User: What chemical problem does the PRD domain protein (TIGR03582 family) of Dielma fastidiosa pose for this antibody Fv?
Target: MKLKYLDTILNNSDVSAEVSEEIVRCMKQVDEKLKQLKIEFSDENAEMVFTNHLVALTKRILSKEFIPDLDDSLMEGVSLQAMQLSEELVKDLFESHGCEVNKSELFLVATHIQLYLENRKDGKNNE
Starting Fv: VH: EVQLVESGGGVVQPGRSLRLSCAASEFTFSKYAMHWVRQAPGKGLEWVALISYDGKQKYYADSVKGRFTISRDNSKNTLYLQMNSLRAEDTAVYYCARGSQIPAPGAGYMDVWGQGTTVTVSS VL: EIVMTQSPAFMSATPGDKVNISCKASQDIVQYLNWYQQKPGEAAIFIIQEVLLRLPGISPRFSGSGYGTDFTLTINNIESEDAAYYFCLQGFFYPLTFGGGTKVEIK

The predicted pose of the binder on its target:
């Protein structure tokens, strides 16, 4: 995750300087988790889209206003591995802000991780 | 290089049926969701239907639900649209389009489109 | 269900202009807004995915912005080849829905 995307994304946001600083802090912590989990995007555009999603998630966590509950049938398109990585990636983000981990938000993060997993299989062995 | 070629359009009377086909080449068809999109003469784009890569999930616009059936044959790299009980308002160019590899919320985009096949429903 | 409202329906521009096309969703679609370009008699071309992601081969003159319900496609330094219809598409929930389109003409 490239921190320069944060400037572009946050300039399009209507948030206070305090909220912007908290978002930057949260994104640095998530980036360290990405490195620990060895999640690497080979495509700069996919990385930017994922970064935008994580910023949006952080804003929702700070406001405690989450997306609507998604139907369980949607889980069929996302692997258990992607869901587990999603939770590992963002669980601390929820809990450090006094929020319970939201399943529907995990699904949306997991869709990006699933795309990463599928593209890794198509492009190369990830050793 | 990805190519999608639609066929099966024509002129038909209301109440009749048509089956559209879309031949896919130069990509691994069985890894992608596929869509149909239509455009009535002089009008905007209307999404019609989606089928997941494995054929297990299908979604339809309200305007065609119950009348149209999307299907695919991954062994032939072909997408289908069975259109029953056709109405004058179904008159349009029908485009085949390649979707995402993952049928999930937020993955509703179409990255490669065919050139379309024309369906005219008139008395 | 999710209604996408584009404005303006039509605009005329001179080469070198900056143009903005608005797309508004009837409910929150987060960042799942896509942009398409369609020239007369042709299939649409995918130009921007999920607000910000410019697809391979798309000129850097195209950019997107917005979040939630209000979105904008911007064309900087517009050229004669950009004359086309532009459509937004929400990709968040089925049924997928397009905006009504914006016709851009170049003088």
């Amino acid at each position: 995750m490239k921190l320069k995307y944060l400037d572009t994304i946050l300039n399009n946001s209507d948030v206070s300087a305090e909220v912007s600083e908290e978002i930057v802090r949260c994104m640095k912590q998530v980036d360290e988790k990405l490195k620990q989990l060895k999640i690497e995007f080979s495509d700069e555009n996919a990385e930017m889209v994922f970064t935008n999603h994580l910023v949006a998630l952080t804003k929702r966590i700070l406001s405690k206003e989450f997306i609507p509950d998604l139907d369980d049938s949607l889980m069929e398109g996302v692997s258990l591995q992607a869901m587990q990585l999603s939770e590992e990636l963002v669980k601390d983000l929820f809990e450090s802000h006094g929020c319970e981990v939201n399943k529907s938000e995990l699904f949306l993060v997991a869709t990006h991780i699933q795309l990463y997993l599928e593209n890794r299989k198509d492009g190369k062995n990830n050793e | 290089e990805v190519q999608l070629v639609e066929s099966g359009g024509g002129v038909v009377q209301p109440g009749r049926s048509l089956r559209l086909s879309c031949a896919a080449s130069e990509f691994t068809f069985s890894k992608y969701a596929m869509h149909w999109v239509r455009q009535a003469p002089g009008k905007g784009l209307e999404w019609v239907a989606l089928i997941s890569y494995d054929g297990k999930q299908k979604y339809y616009a309200d305007s065609v639900k119950g009348r149209f059936t999307i299907s695919r044959d991954n062994s032939k790299n072909t997408l289908y649209l069975q259109m029953n009980s056709l109405r004058a308002e179904d008159t349009a160019v029908y485009y085949c389009a390649r979707g995402s590899q993952i049928p999930a919320p937020g993955a509703g985009y179409m990255d490669v489109w065919g050139q379309g096949t024309t369906v005219t429903v008139s008395s | 269900e999710i209604v996408m409202t584009q404005s303006p329906a039509f605009m005329s521009a001179t080469p070198g202009d900056k143009v903005n096309i608005s797309c508004k969703a009837s409910q929150d679609i987060v960042q799942y807004l896509n942009w398409y370009q369609q020239k007369p008699g042709e299939a649409a071309i995918f130009i921007i995915q999920e607000v910000l992601l410019r697809l391979p081969g798309i000129s850097p003159r195209f950019s997107g912005s917005g979040y939630g319900t209000d979105f904008t496609l911007t064309i900087n330094n517009i050229e004669s080849e950009d004359a086309a219809y532009y459509f937004c598409l929400q990709g968040f929930f089925y049924p997928l829905t397009f905006g009504g389109g914006t016709k851009v003409e170049i003088k």

Model: The site spreads over helices and loops, mixing greasy side chains that favor burial with polar and charged ones that need partners or water. All structures and outcomes here are computed, not measured in a lab. Numbering is sequential along each chain, and residues without a VH or VL label are the target's.

User: VL Tyr32 hydrogen-bonds to His53, and VL Phe93 packs against Leu70. Is the target predicted to be bound less tightly after VL Y32V/F93I?

Model: Yes, less tightly. The modelled pose is too uncertain to read contacts from. Valine cannot make that hydrogen bond, but either edit could be responsible.

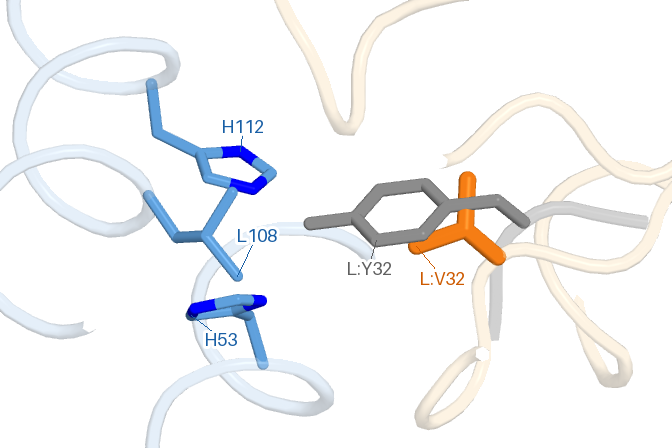
VL Y32V near His53, Leu108 and His112, with the old side chain gray, the new one orange and target residues blue. Dashes in these pictures mark polar contacts in a single prediction; a bond that most other predictions lack is treated as absent in the text.

User: VL Leu53 rests on Val49. Would dropping VL L53F from the panel mean missing a better binder?

Model: No, drop it; predicted binding declines. No reliable pose emerges, so crowding of the helix by the ring is only a guess.

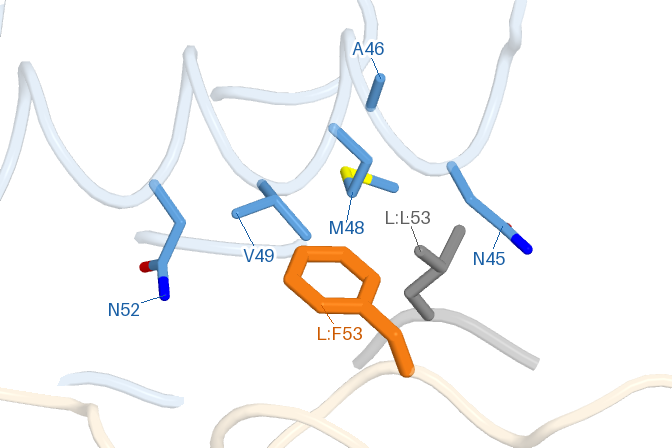
VL L53F near Met48, Val49 and Asn52.

User: VH Ile102 contacts Gln114, and VH Pro105 contacts Leu74. Is VH I102T/P105I expected to increase affinity?

Model: No, a decrease is expected. The pose is again uncertain; lost nonpolar surface or a looser CDR-H3 might contribute.

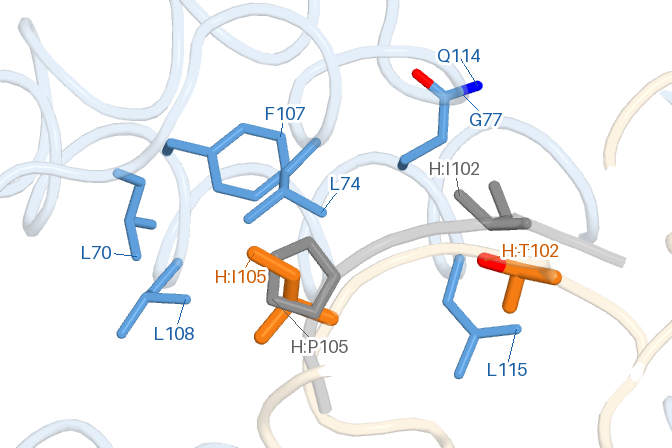
VH I102T/P105I near Leu70, Leu74, Gln114 and Leu115.

User: VH Gln101 only grazes Asn119. Should VH Q101R be considered a downgrade?

Model: No, a predicted upgrade, and it becomes the running best. Arginine hydrogen-bonds to Asn119 and forms a salt bridge with Asp122. Its reach and charge apparently outweigh the loss of the VL Gln31 and VL Tyr32 hydrogen bonds to His53.

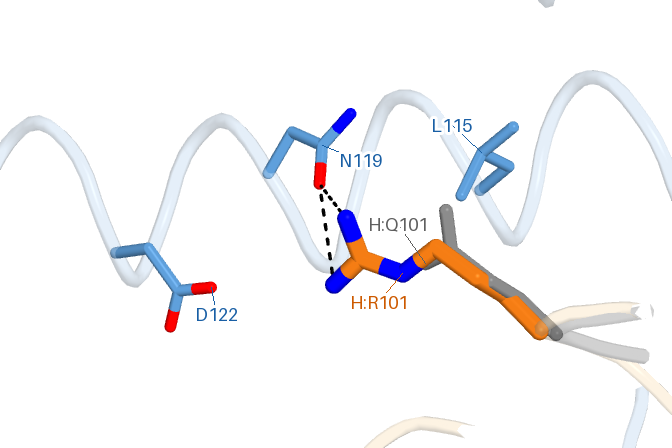
VH Q101R near Asn119 and Asp122, with the old binder laid onto the new pose.

User: VL Val30 now touches Arg60 and Ile67. Verdict on VL V30L?

Model: Beneficial in the prediction, so it carries forward. Leucine itself touches only Ile67, but both His53 hydrogen bonds return and VH Arg101 meets Glu118. The gain may come from how the loops settle.

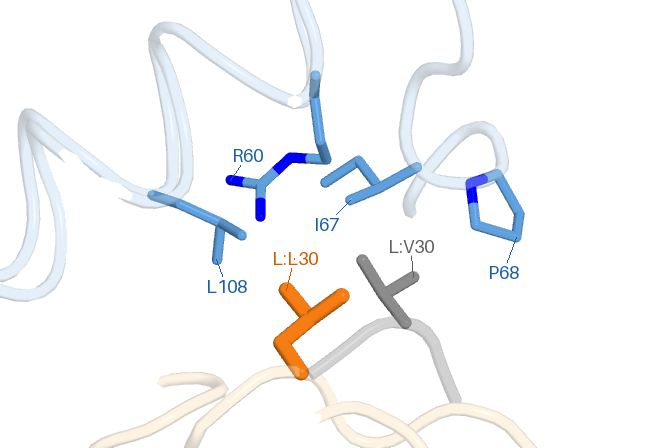
VL V30L near Arg60, Ile67 and Pro68.

User: VH Arg101 engages Leu115, Glu118, Asn119 and Asp122. Before I order VH R101Q, does it bind better or worse than the running best?

Model: Worse; modelled binding drops. Glutamine retains only Leu115. This reversal supports the value of a long, positive side chain here.

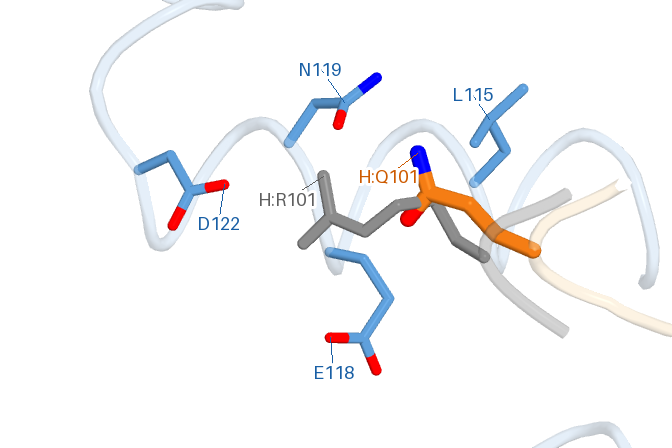
VH R101Q near Leu115, Glu118, Asn119 and Asp122.

User: VH Ile102 lies against Gln114 and Leu115, VH Ala104 against Thr111, and VH Ala107 has no steady partner. Will binding loosen after VH I102P/A104I/A107F?

Model: Yes, it is predicted to loosen. Proline meets Leu115 and Glu118, isoleucine Thr111 and Leu115, and phenylalanine Thr111. However, VH Arg101 loses its packing and VH Pro105 leaves Leu74, suggesting that the new contacts displace useful ones.

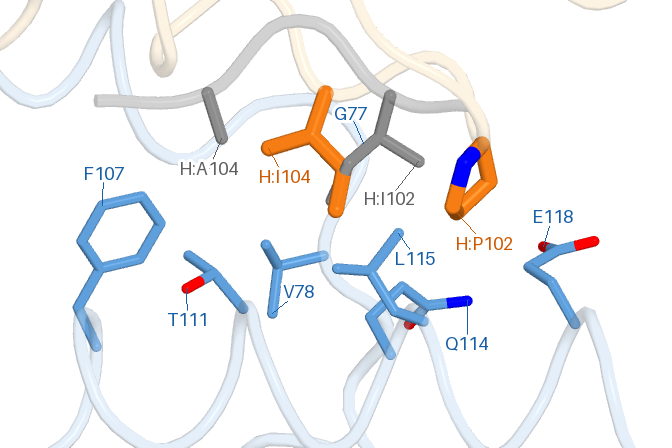
VH I102P and A104I near Thr111, Gln114, Leu115 and Glu118.

User: VH Tyr59 brushes Leu74, VL Leu30 contacts Ile67, and VL Tyr32 bonds to His53. Would skipping VH Y59W with VL L30S/Y32D forfeit a better binder?

Model: No, computed binding declines. Tryptophan packs against Leu74 and serine hydrogen-bonds to Arg60, but aspartate finds no lasting partner. Giving up Ile67 and His53 on the VL side plausibly costs more than is gained.

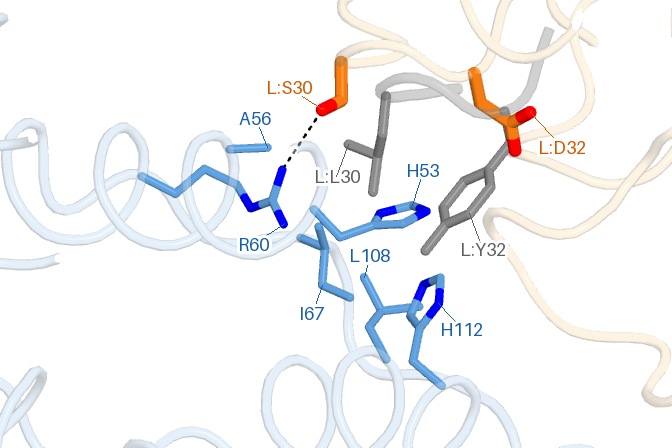
VL L30S/Y32D near His53, Arg60 and Ile67.

User: VH Ala104 sits on Thr111, and VL Leu30 on Ile67. Is VH A104Y with VL L30Y expected to raise affinity?

Model: Yes, an increase is expected, and both join the running best. VH Tyr104 covers Phe107 and Thr111, while VL Tyr30 spans Ile67 and Pro68. VL Gln31 also gains a hydrogen bond to Arg60. The rings probably bury more surface, though this design cannot apportion credit.

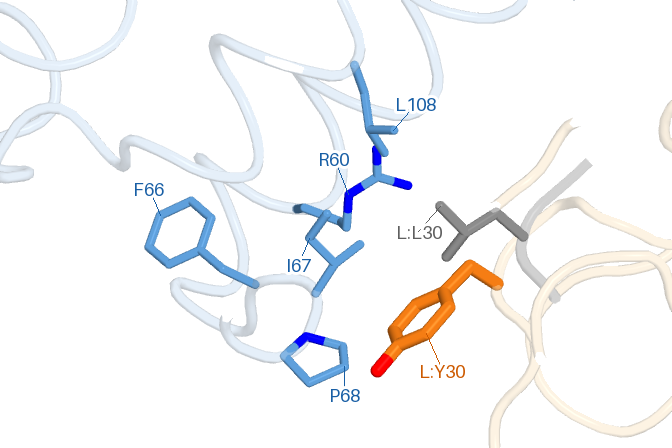
VL L30Y near Arg60, Ile67 and Pro68.

User: VL Ile29 has no steady target contact, and VL Tyr30 covers Ile67 and Pro68. Is VL I29V/Y30L a downgrade?

Model: Yes, a predicted downgrade. Valine stays off the target, and leucine touches Arg60 and Ile67 but misses Pro68. VL Phe92 also loses Ile67 and Pro68, hinting that the tyrosine helps seat it.

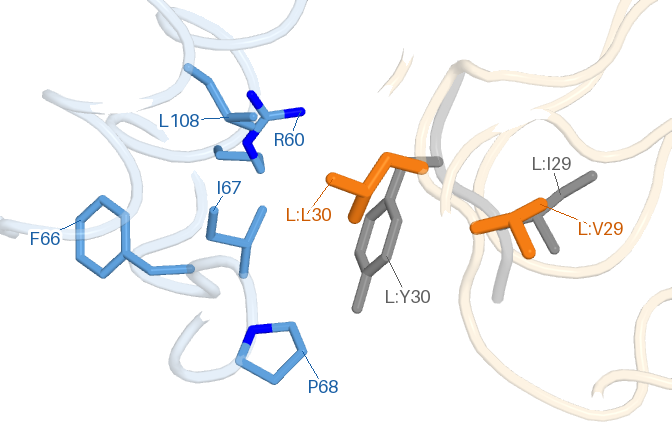
VL I29V/Y30L near Arg60, Ile67 and Pro68.

User: Starting from that same tyrosine on Ile67 and Pro68, what is the verdict on VL Y30V alone?

Model: Strongly detrimental in the model. Valine keeps only Ile67, the pose shifts, and VL Phe92 again lets go of both residues. This isolates VL position 30, where a broad ring seems to steady the interface.

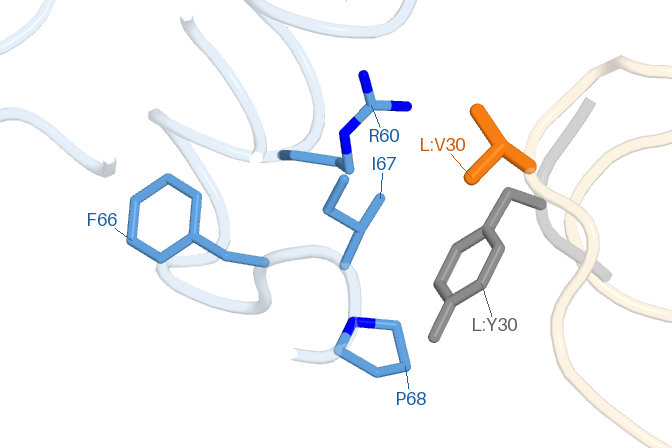
VL Y30V near Ile67 and Pro68.

User: VL Gln49, in the framework, just skims Val49. If I order VL Q49W, does it bind better or worse?

Model: Worse; predicted binding drops. Tryptophan does pack against Val49, so the contacts do not explain the decline.

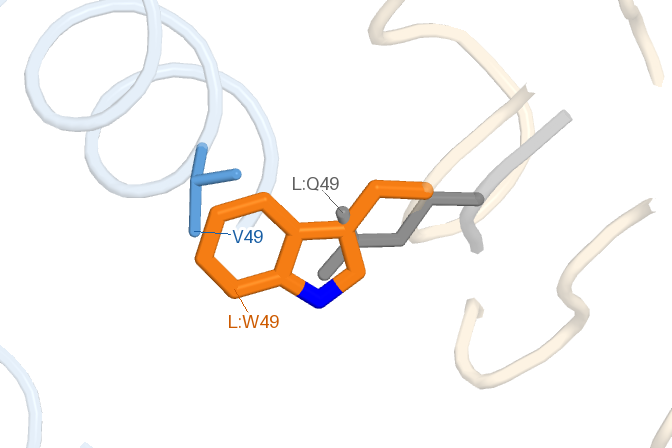
VL Q49W near the target's Val49.

User: VH Tyr104 contacts Phe107 and Thr111, while VH Gly106 has no regular partner. Will the target be held less tightly after VH Y104L/G106A?

Model: No, about equally tightly by prediction, so the running best stands. Leucine merely brushes Leu74 and Phe107, alanine brushes Leu108, and VH Pro103 gains Gly77. The ring at VH 104 appears dispensable, unless these small gains compensate.

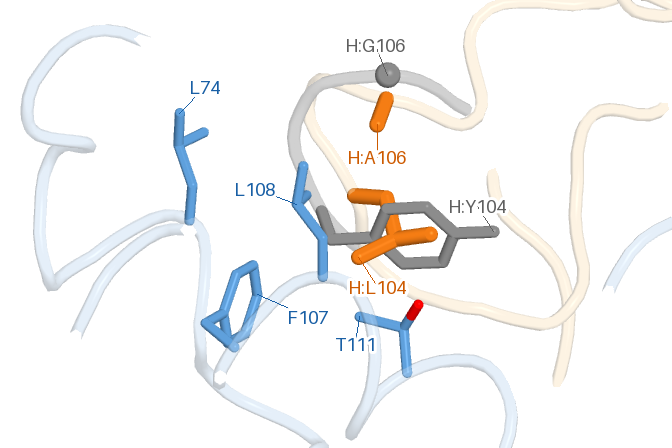
VH Y104L/G106A near Leu74, Phe107, Leu108 and Thr111.

User: VH Tyr104 lies on Phe107 and Thr111, and VL Phe92 on Ile67 and Pro68. Would dropping VH Y104S with VL F92A mean missing a better binder?

Model: No, drop it; predicted binding falls sharply. Serine keeps Phe107, but alanine makes no stable contact. Since the previous design tolerates losing the tyrosine, VL F92A is the likelier cause, though it is never tested alone.

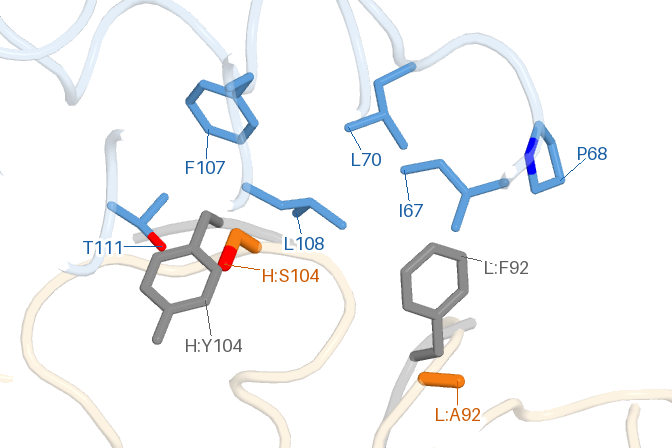
VH Y104S and VL F92A near Ile67, Pro68, Phe107 and Thr111.

User: VH Pro103 grazes Leu74, VH Tyr104 contacts Phe107 and Thr111, and VH Pro105 contacts Leu70 and Leu74. Is VH P103F/Y104I/P105W expected to increase affinity?

Model: Yes, an increase is expected, and all three carry forward. Phenylalanine nestles among Gly77, Val78, Thr111, Gln114 and Leu115, tryptophan keeps both leucines, and isoleucine has no consistent contact. Filling that space between loop and helix is a plausible reason, but no edit is isolated.

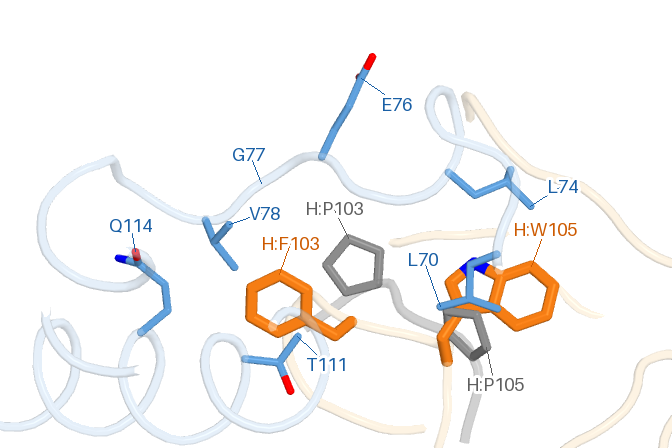
VH P103F and P105W near Leu70, Leu74, Gly77, Val78, Thr111 and Gln114.

User: Which design is best overall?

Model: That one, carrying VH Q101R/P103F/A104I/P105W and VL V30Y relative to the start. It is predicted to bind far better than the starting Fv, with a confidently modelled interface.
Final Fv: VH: EVQLVESGGGVVQPGRSLRLSCAASEFTFSKYAMHWVRQAPGKGLEWVALISYDGKQKYYADSVKGRFTISRDNSKNTLYLQMNSLRAEDTAVYYCARGSRIFIWGAGYMDVWGQGTTVTVSS VL: EIVMTQSPAFMSATPGDKVNISCKASQDIYQYLNWYQQKPGEAAIFIIQEVLLRLPGISPRFSGSGYGTDFTLTINNIESEDAAYYFCLQGFFYPLTFGGGTKVEIK

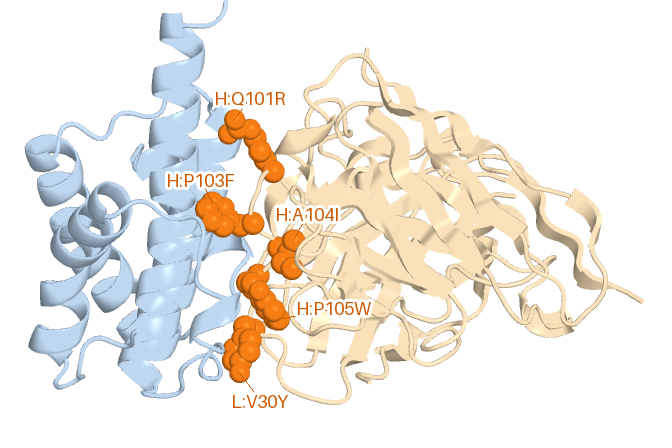
The final complex, with the target pale blue, the binder pale orange and side chains that differ from the start as orange spheres.

User: What does this target want from a binder?

Model: The predictions favor aromatic rings at VL 30 and VL 92 over Ile67 and Pro68, and arginine at VH 101 facing Asp122. They also favor, as a set, phenylalanine at VH 103 between loop and helix and tryptophan at VH 105 over Leu70 and Leu74, while VH 104 need not be aromatic. In support, VH Ile102 rests on Leu115, VL Leu53 on Met48, Val49 and Asn52, and VL Gln31 hydrogen-bonds to His53 and Arg60.

They disfavor shrinking VL 30, returning VH 101 to glutamine, and placing large rings at VL 49 or VL 53. Replacing VL Tyr32, VL Phe92 or VH Ile102 also looks risky, although each is changed only alongside other edits.